The target is an MmcQ/YjbR family DNA-binding protein from Pseudomonadota.

Target sequence: MDEPALRDCALAWPGVSAEIKWQDDLVFSVDAKMFCVLSVRGPQAGRVSFKVDDHRFLELTGQPGFAPAPYLARARWVQVSAPDALPGEQLRMFVRRSYELVRGKLSKRRQRELID

Starting antibody Fv, numbered sequentially along each chain: VH: QVQLVESGGGVVRPGRSLRLSCAASGFSRFKTGDNWVRQAPGKGLEWVAYISYNGKKKYYRDSVKGRFTISRDDSKNTLYLQMNSLRTEDTAVYYCARSDYYDDDDDDIFEQMDVWGLGTTVTVSS VL: DIVMTQSPLSLSVTPGEPASISCRSSQSLLDDYGLNYVDWYLQKPGHSPQLLIYLASWQISGVPDRFSGSGSGTEYTLKISRVEAEDVGVYYCMQLLQIPLTFGQGTKLEIK

Here is the predicted structure of the unmutated complex.
């Protein structure tokens, strides 16, 4: 899954915006809280990071191509080094789950407004 | 290449104040640094202060608490270190560094410091 | 405060030979999720520090494969499999488990 496909998929979800941050990263946010980071240039170009469930973190970071996300490991984010090696639906499912986890930290009123 | 640039260093007498600034050089849309780290002449690295992404949480090493204040002006993308009641042991090169990648308002995430400034020198002597 | 103790404080290495730097923490840096909160930095002469290894064993993108990190709990090691002239500088471990963030004393690497 490439940058345009990720934009098309995630921007359709309620409350999602995307912008370039830190010069090199396309950042997807729900109500200004990020849930997915795609590096679009620089030495990390092509890598994607997202939040995972706490109970899956150790399992996922033990798999080839998954690492604790730099800067975000304390928040249970992982980074995938070669997202094209994953089935396209699998990456979409990870990014969707990240969106749901981050949405779940919003106020209860806001969460109800964003249910799709 | 994005680089952090510190300024405001100088030579001052004990008991005086200085304000250090840190801004991103080049074309950048990210916030400036979020840590100050210092290095006394011929010595190792010493963490000084951290400010969270939303600016609400600030942490300091004990030897500077009450004397130093970290702050950020988001409209100028500039990190500051206000240093009051300076002592000779505060003499060092001061580096600005960035570790905060996450923009969650309530989390104080301090991870890797992968972007460092060039440093600015503070000399406190009588 | 967590004290980070590096060993040795100075190394002199023939180019092409391996190097090993140890870092010991005064308390465990391992969390419930299997993360070890130690980063390794290199400060080359006249330069700012640069990050090499994050969370004990993970390479930052662009760092040569000859750099590797290992360890858990209170004992951590940075290894350089074949030292090159560009590796000269001072190496620091840093714990980031808790405030205040603390560095080891540094290990100066020189070429013989």
């Amino acid at each position: 899954m490439d940058e345009p496909a990720l934009r098309d998929c995630a921007l359709a979800w309620p409350g999602v915006s995307a912008e370039i941050k830190w010069q090199d990263d396309l950042v997807f946010s729900v109500d200004a809280k990020m849930f997915c980071v795609l590096s679009v240039r620089g030495p990390q170009a092509g890598r994607v990071s997202f939040k995972v469930d706490d109970h899956r973190f150790l399992e996922l970071t033990g798999q080839p191509g998954f690492a604790p996300a730099p800067y975000l490991a304390r928040a249970r984010w992982v980074q995938v080094s070669a997202p094209d090696a994953l089935p396209g639906e699998q990456l979409r499912m990870f990014v969707r789950r990240s969106y749901e986890l981050v949405r779940g930290k919003l106020s209860k009123r806001r969460q109800r407004e964003l249910i799709d | 290449q994005v680089q952090l640039v510190e300024s405001g260093g100088g030579v001052v007498r004990p008991g005086r104040s200085l304000r250090l600034s840190c801004a991103a050089s080049g074309f950048s849309r990210f916030k400036t640094g979020d840590n100050w780290v210092r290095q006394a002449p011929g010595k190792g690295l010493e963490w000084v202060a951290y400010i969270s992404y939303n600016g609400k949480k600030k942490y300091y090493r004990d030897s500077v608490k009450g004397r130093f204040t970290i702050s950020r002006d988001d409209s100028k993308n500039t990190l500051y270190l206000q240093m009051n009641s300076l002592r000779t042991e505060d003499t060092a090169v001061y580096y600005c560094a960035r570790s905060d990648y996450y923009d969650d308002d309530d989390d104080d995430i301090f991870e890797q410091m992968d972007v460092w400034g060039l440093g600015t020198t503070v000399t406190v002597s009588s | 405060d967590i004290v980070m103790t590096q060993s040795p404080l100075s190394l002199s290495v023939t180019p092409g030979e391996p190097a090993s730097i140890s870092c010991r923490s005064s308390q465990s840096l391992l969390d419930d999720y299997g993360l070890n909160y130690v980063d390794w930095y290199l400060q080359k002469p006249g330069h700012s520090p640069q990050l090499l290894i994050y969370l004990a064993s993970w390479q930052i993108s662009g760092v040569p494969d000859r750099f590797s990190g290992s360890g858990s709990g209170t004992e951590y090691t940075l290894k350089i499999s074949r030292v090159e002239a560009e590796d000269v500088g001072v190496y620091y471990c840093m714990q980031l488990l808790q405030i205040p963030l603390t560095f080891g004393q540094g290990t100066k690497l020189e070429i013989k």

All structures and binding effects here are computed rather than measured, so they may be mistaken.

## Design 1

In CDR-H3, VH Glu111 lies against target Tyr71 and Arg74 and hydrogen-bonds to the backbone of Ala73 and Arg74, while VH Asp114 touches and hydrogen-bonds to Tyr71. What do VH E111G and D114S do together?

Prediction: Binding is about unchanged, and the starting antibody remains the working design. Glycine makes no lasting contact, and serine touches Tyr71 without the hydrogen bond. The pose shifts, and new contacts may compensate, including a salt bridge from VH Arg29 to target Asp25.

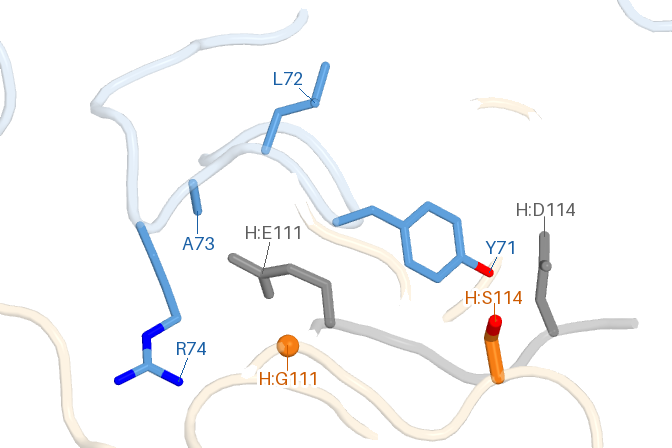
VH E111G and D114S beside target Tyr71 to Arg74, with old side chains gray, new ones orange and target residues blue. In every panel, a dashed line is a polar contact in that particular model; some don't hold up in repeat predictions, and the text doesn't count them.

## Design 2

What happens with VH D114S alone, replacing the aspartate that touches and hydrogen-bonds to target Tyr71?

Prediction: The predicted effect is neutral, and the replacement is not kept. Serine stays against Tyr71 but loses the hydrogen bond, and VH Arg29 again pairs with target Asp25. That hydrogen bond appears dispensable, or at least easily offset.

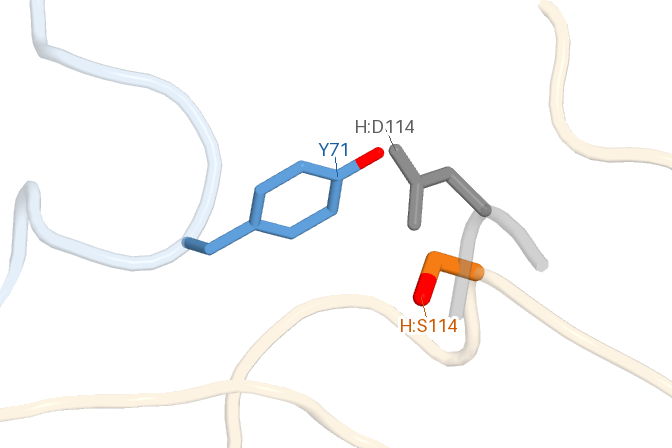
VH D114S next to target Tyr71.

## Design 3

VH Phe30 in CDR-H1 grazes target Trp22, and VH Phe110 in CDR-H3 hydrogen-bonds through its backbone to target Arg74. How does a design with VH F30V and F110W fare?

Prediction: It is expected to bind about as well, and neither replacement is retained. Valine finds no stable partner, while tryptophan keeps the bond to Arg74. Probably the first contact was too marginal to miss, and the second survives because it uses the main chain.

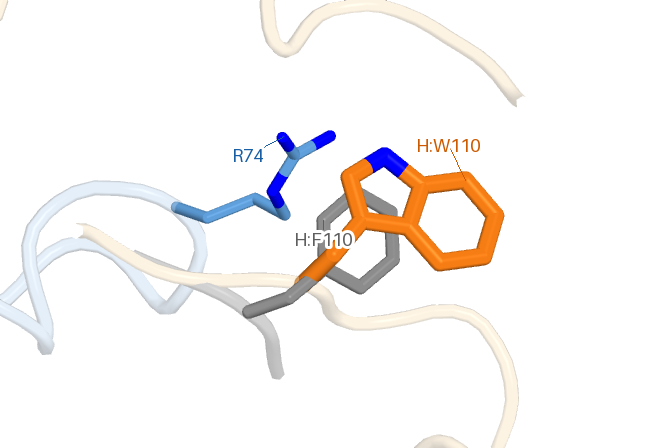
VH F110W with target Arg74.

## Design 4

VL Leu35 in CDR-L1 rests on target Phe57, Pro68 and Ala73, and VL Trp58 in CDR-L2 covers target Ala67 and Pro68. What follows from VL L35F with W58L?

Prediction: Modelled binding hardly moves, so the working design stands. The antibody adopts a different pose, with phenylalanine on target Pro68, Ala69 and Pro70 and leucine on target Pro43. One set of nonpolar contacts seems to substitute for another.

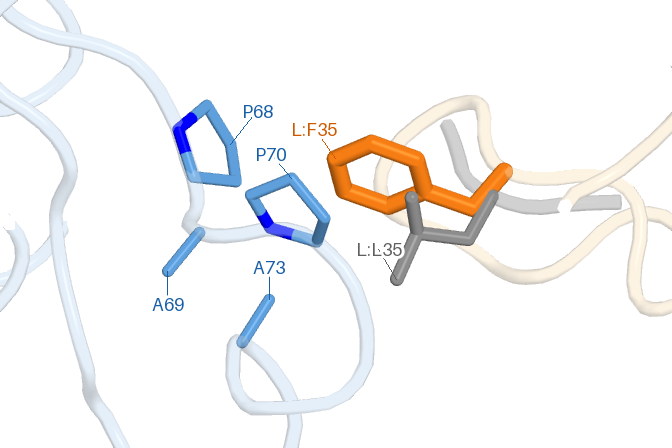
VL L35F near target Pro68, Ala69, Pro70 and Ala73, with the old binder superimposed on the new pose.

## Design 5

VH Gln112 in CDR-H3 sits against target Tyr71 and hydrogen-bonds to its backbone. What is the effect of VH Q112F?

Prediction: No appreciable change in binding is predicted, and glutamine stays. Phenylalanine cannot form the hydrogen bond, but its ring meets both Pro70 and Tyr71 of the target. The added nonpolar contact may repay the loss.

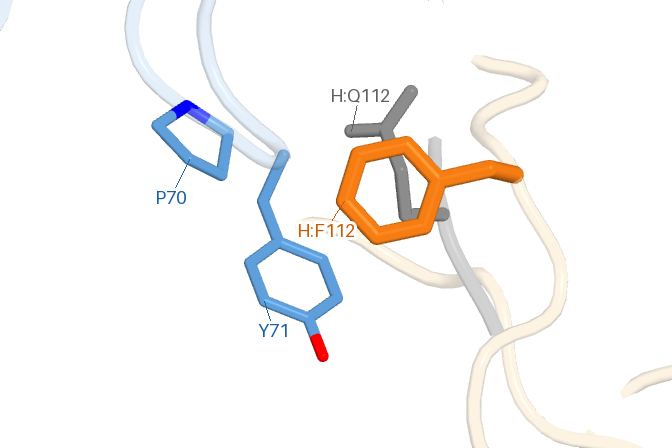
VH Q112F beside target Pro70 and Tyr71.

## Design 6

VH Tyr101 in CDR-H3 contacts target Trp22, Tyr71 and Leu72. The framework residue VL Tyr54 lies on target Pro68 and Pro70 and hydrogen-bonds to the Pro68 backbone. What comes of VH Y101H with VL Y54D?

Prediction: The pair is predicted to weaken binding and is discarded. In a shifted pose, histidine holds no steady contact and aspartate forms a salt bridge with target Arg74. The hydrogen bonds from VH Gln112 to Tyr71 and from VL Leu96 to Arg74 disappear. New charge pairing apparently cannot replace what the tyrosines supplied, though this design does not separate their contributions.

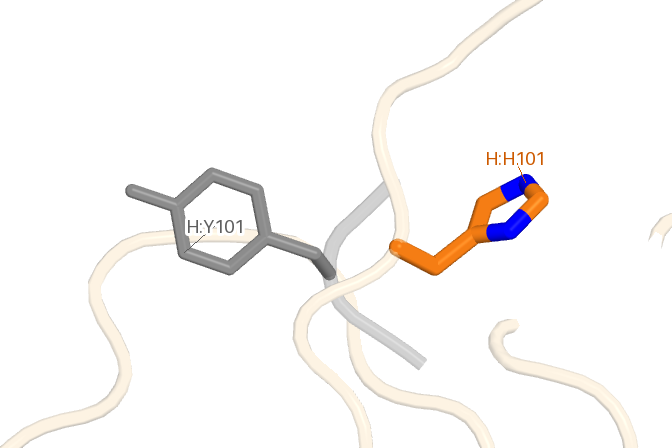
VH Y101H, with the old binder overlaid on the new pose and no target residue near enough to draw.

## Design 7

VH Asp103 in CDR-H3 only brushes target Lys33, whereas VH Glu111 engages target Tyr71, Ala73 and Arg74. Do VH D103E and E111T alter binding?

Prediction: Computed binding stays much the same, and both are set aside. The new glutamate skims target Lys33, Trp77 and Lys105, and threonine keeps only the Tyr71 contact. As in design 1, the hydrogen bonds of VH Glu111 seem inessential.

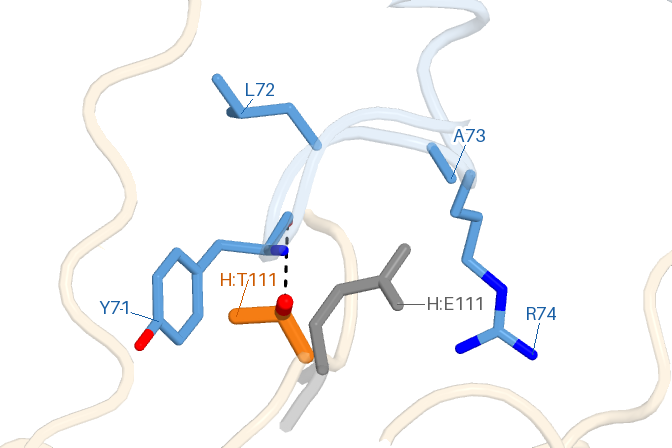
VH E111T with target Tyr71, Leu72, Ala73 and Arg74.

## Design 8

VH Asp107 in CDR-H3 has no regular target contact, and VL Leu96 in CDR-L3 bonds through its backbone to target Arg74. What should be expected of VH D107G with VL L96Y?

Prediction: The predicted effect is negligible, leaving the working design as it is. Glycine also stays clear of the target, and tyrosine preserves the hydrogen bond. Some VH contacts rearrange around target Trp22, but neither replaced side chain appears to carry much of the interface.

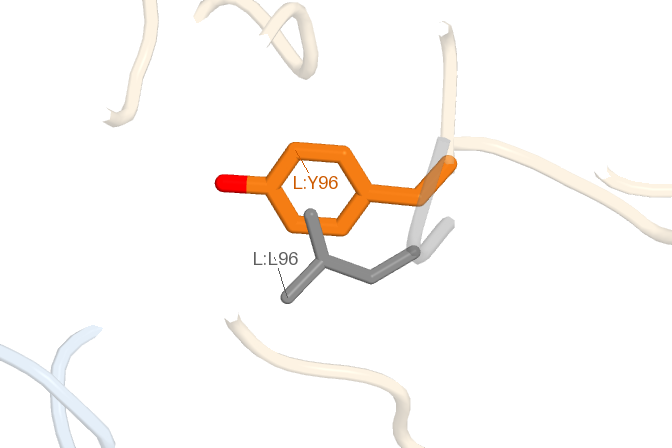
VL L96Y, with no target residue close enough to be shown.

## Design 9

VH Asp100 lies in CDR-H3, just before VH Tyr101, and makes no consistent contact with the target. What does VH D100P do?

Prediction: It is predicted to improve binding and enters the working design. Proline rests against target Tyr71. A nonpolar ring probably suits this aromatic neighbour better than a carboxylate does, and proline's restricted backbone may also steady the loop.

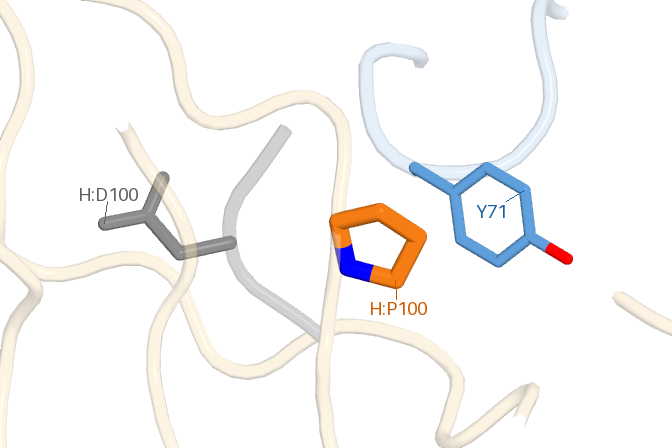
VH D100P beside target Tyr71.

## Design 10

In the working design, VH Lys31 of CDR-H1 hydrogen-bonds to the backbone of target Ala32. How does VH K31F compare?

Prediction: Binding is predicted to be similar, and lysine remains. Phenylalanine trades the hydrogen bond for contact with target Lys21 and Trp22. Elsewhere, VH Asp104 gains a salt bridge to target Lys33 while VH Ile109 leaves target Arg74, so gains and losses plausibly cancel.

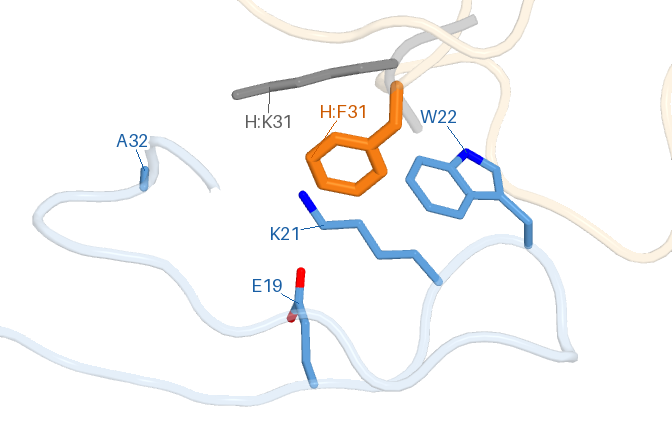
VH K31F among target Glu19, Lys21, Trp22 and Ala32.

## Design 11

VH Glu111 and Gln112 both lean on target Tyr71, and the glutamine also bonds to its backbone. What results from VH E111Y with Q112I?

Prediction: This design is predicted to bind worse and is dropped. The new tyrosine merely grazes target Arg74, and isoleucine scarcely reaches target Pro70. Losing both residues' hold on Tyr71 is the likely cost, even though VH Phe110 now touches it. Neither replacement can be blamed alone.

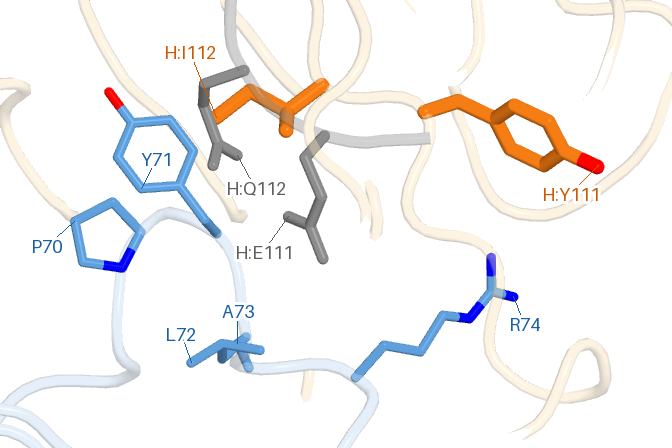
VH E111Y and Q112I along target Pro70 to Arg74.

## Design 12

Suppose only VH Gln112 changes, with its contact and hydrogen bond to target Tyr71 at stake. What does VH Q112W do?

Prediction: The predicted effect is negative, so glutamine is retained. Tryptophan touches target Pro70 and Tyr71 without the bond, as phenylalanine did harmlessly in the starting antibody. Here, however, VH Asp114 leaves Tyr71, and VL Tyr54 and Ser61 lose their bonds to the backbone of target Pro68 and Pro43. The larger ring may be crowding its neighbours.

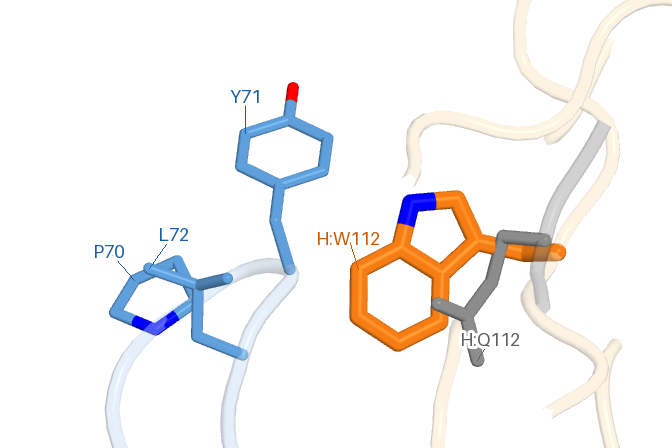
VH Q112W near target Pro70, Tyr71 and Leu72, with the old binder aligned to the new pose.

## Design 13

VH Lys31 bonds to the backbone of target Ala32, and VH Asp114 sits against target Tyr71. Where do VH K31V and D114M leave binding?

Prediction: They leave predicted binding about level and are not adopted. Valine has no persistent contact, while methionine still touches Tyr71. Since serine did too, this contact probably does not require a negative charge.

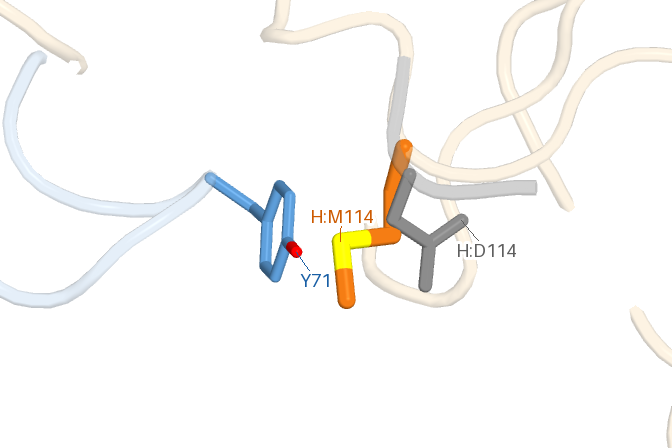
VH D114M with target Tyr71.

## Design 14

VH Tyr102 in CDR-H3 now lightly touches target Trp22, Met34 and Leu72, and the backbone of VL Leu97 in CDR-L3 bonds to target Arg74. What about VH Y102L with VL L97Y?

Prediction: Little difference in binding is expected, and the working design is unchanged. The new leucine loses those faint contacts, and the new tyrosine maintains the bond. Once more, a main-chain link to Arg74 seems to tolerate a different side chain.

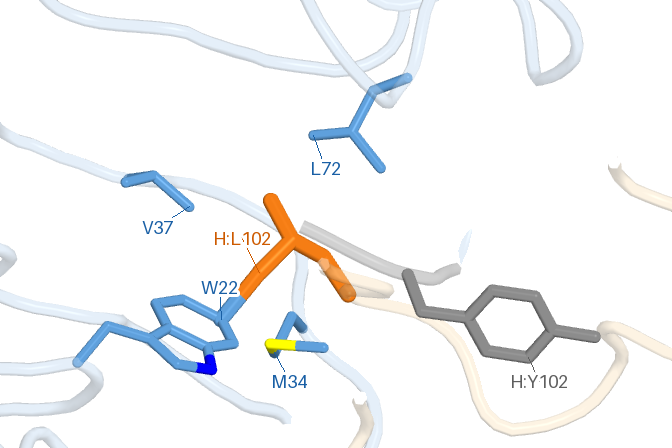
VH Y102L with target Trp22, Met34, Val37 and Leu72.

## Design 15

VH Asp104 in CDR-H3 just reaches target Lys33, and VL Trp58 lies over target Ala67 and Pro68. How do VH D104G and VL W58Y perform?

Prediction: Their computed effect is neutral, and neither is carried forward. Glycine's backbone hydrogen-bonds to Lys33, and VH Glu111 regains a bond to the backbone of target Arg74. Tyrosine covers the same two residues as tryptophan, suggesting that a smaller ring suffices.

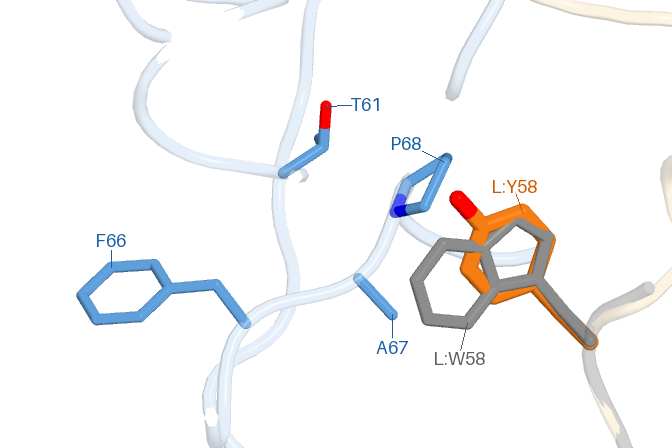
VL W58Y near target Thr61, Phe66, Ala67 and Pro68.

## Design 16

VL Tyr54 hydrogen-bonds to the backbone of target Pro68 and rests on Pro70. What happens with VL Y54M?

Prediction: The replacement is predicted to impair binding and is rejected. Methionine touches target Pro70 and Tyr71 but has no hydroxyl for the bond. VH Gln112 and VL Ser61 also lose their bonds to the target backbone, and VH Glu111 leaves Tyr71. Similar losses around Tyr71 accompanied aspartate in design 6, so VL Tyr54 may help position both chains.

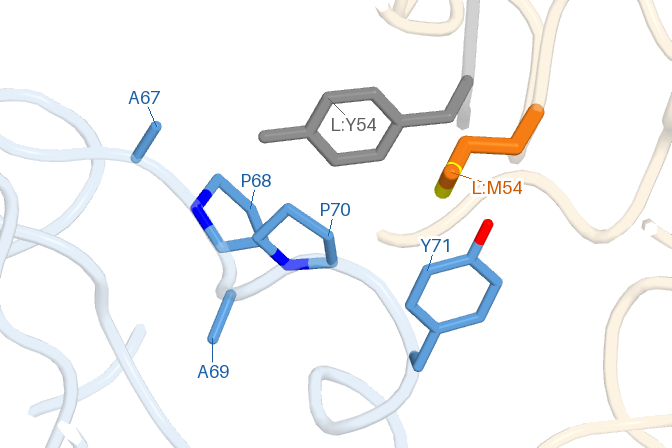
VL Y54M alongside target Ala67 to Tyr71.

## Design 17

VH Arg29 in CDR-H1 has no settled target contact, and VH Asp103 brushes target Met34. What is the effect of VH R29D with D103E?

Prediction: The pair is predicted to strengthen binding, and both join the working design. Aspartate grazes target Lys21 and Trp22, glutamate has no stable partner, and VL Ile60 in CDR-L2 gains contact with target Tyr71. These small changes do not clearly explain the result. A more negative loop may suit the nearby lysine, but neither replacement was tried alone.

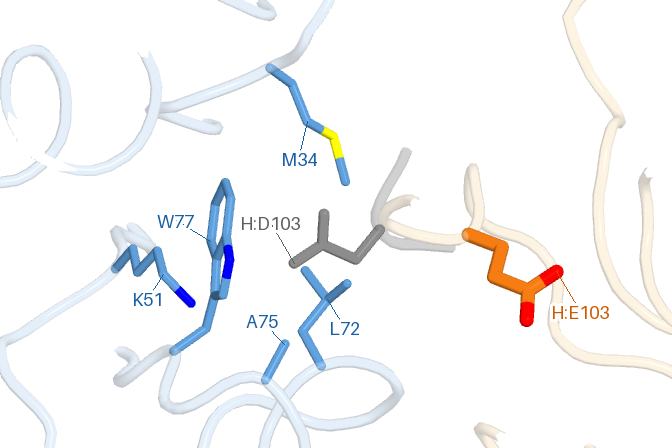
VH D103E with target Met34, Lys51, Leu72, Ala75 and Trp77.

## What the predictions favor

The best design overall carries VH R29D, D100P and D103E, with VL unchanged. It is predicted to bind far better than the starting antibody, and its interface is modelled with confidence.

Final sequence: VH: QVQLVESGGGVVRPGRSLRLSCAASGFSDFKTGDNWVRQAPGKGLEWVAYISYNGKKKYYRDSVKGRFTISRDDSKNTLYLQMNSLRTEDTAVYYCARSPYYEDDDDDIFEQMDVWGLGTTVTVSS VL: DIVMTQSPLSLSVTPGEPASISCRSSQSLLDDYGLNYVDWYLQKPGHSPQLLIYLASWQISGVPDRFSGSGSGTEYTLKISRVEAEDVGVYYCMQLLQIPLTFGQGTKLEIK

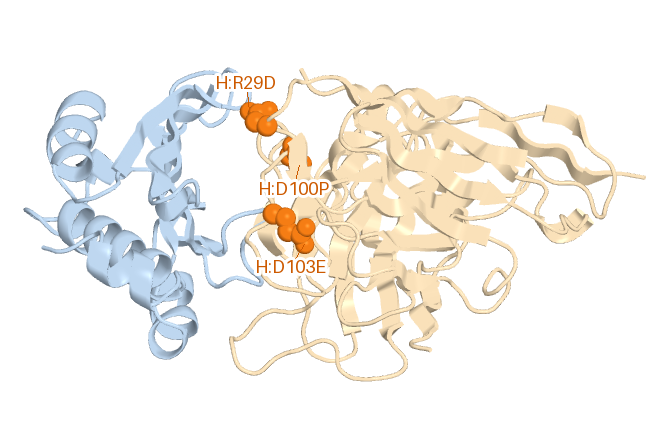
The whole final complex, with the target pale blue, the binder pale orange and the side chains that differ from the start as orange spheres.

The predictions favor a binder that grips the target from Pro68 to Arg74 and surrounds Tyr71. VH Pro100, Tyr101, Glu111, Gln112 and Asp114, together with VL Ile60, all meet that tyrosine. Proline at VH 100 is the only replacement predicted to help by itself, while aspartate at VH 29 and glutamate at VH 103 are favored as a pair.

Tyrosine is preferred at VL 54, where it offers a ring to target Pro70 and a hydrogen bond to the Pro68 backbone. It is also the safer choice at VH 101, where it reaches target Trp22, Asp25, Tyr71 and Leu72, although that position was never changed alone. Glutamine suits VH 112, with phenylalanine tolerated in the starting antibody. Nonpolar or aromatic side chains at VL 35 and 58 cover the area around target Pro68. Target Arg74 is held by the backbones of VH 110, VL 96 and VL 97, each of which accepts a larger aromatic residue without a predicted gain, and VH 114 accepts serine or methionine.

The predictions argue against giving up VL Tyr54, placing tryptophan at VH 112, or pulling VH 111 and 112 away from target Tyr71 together. They also give little reason to pursue a new salt bridge or extra bulk at the expense of the contacts around target Pro68 and Tyr71.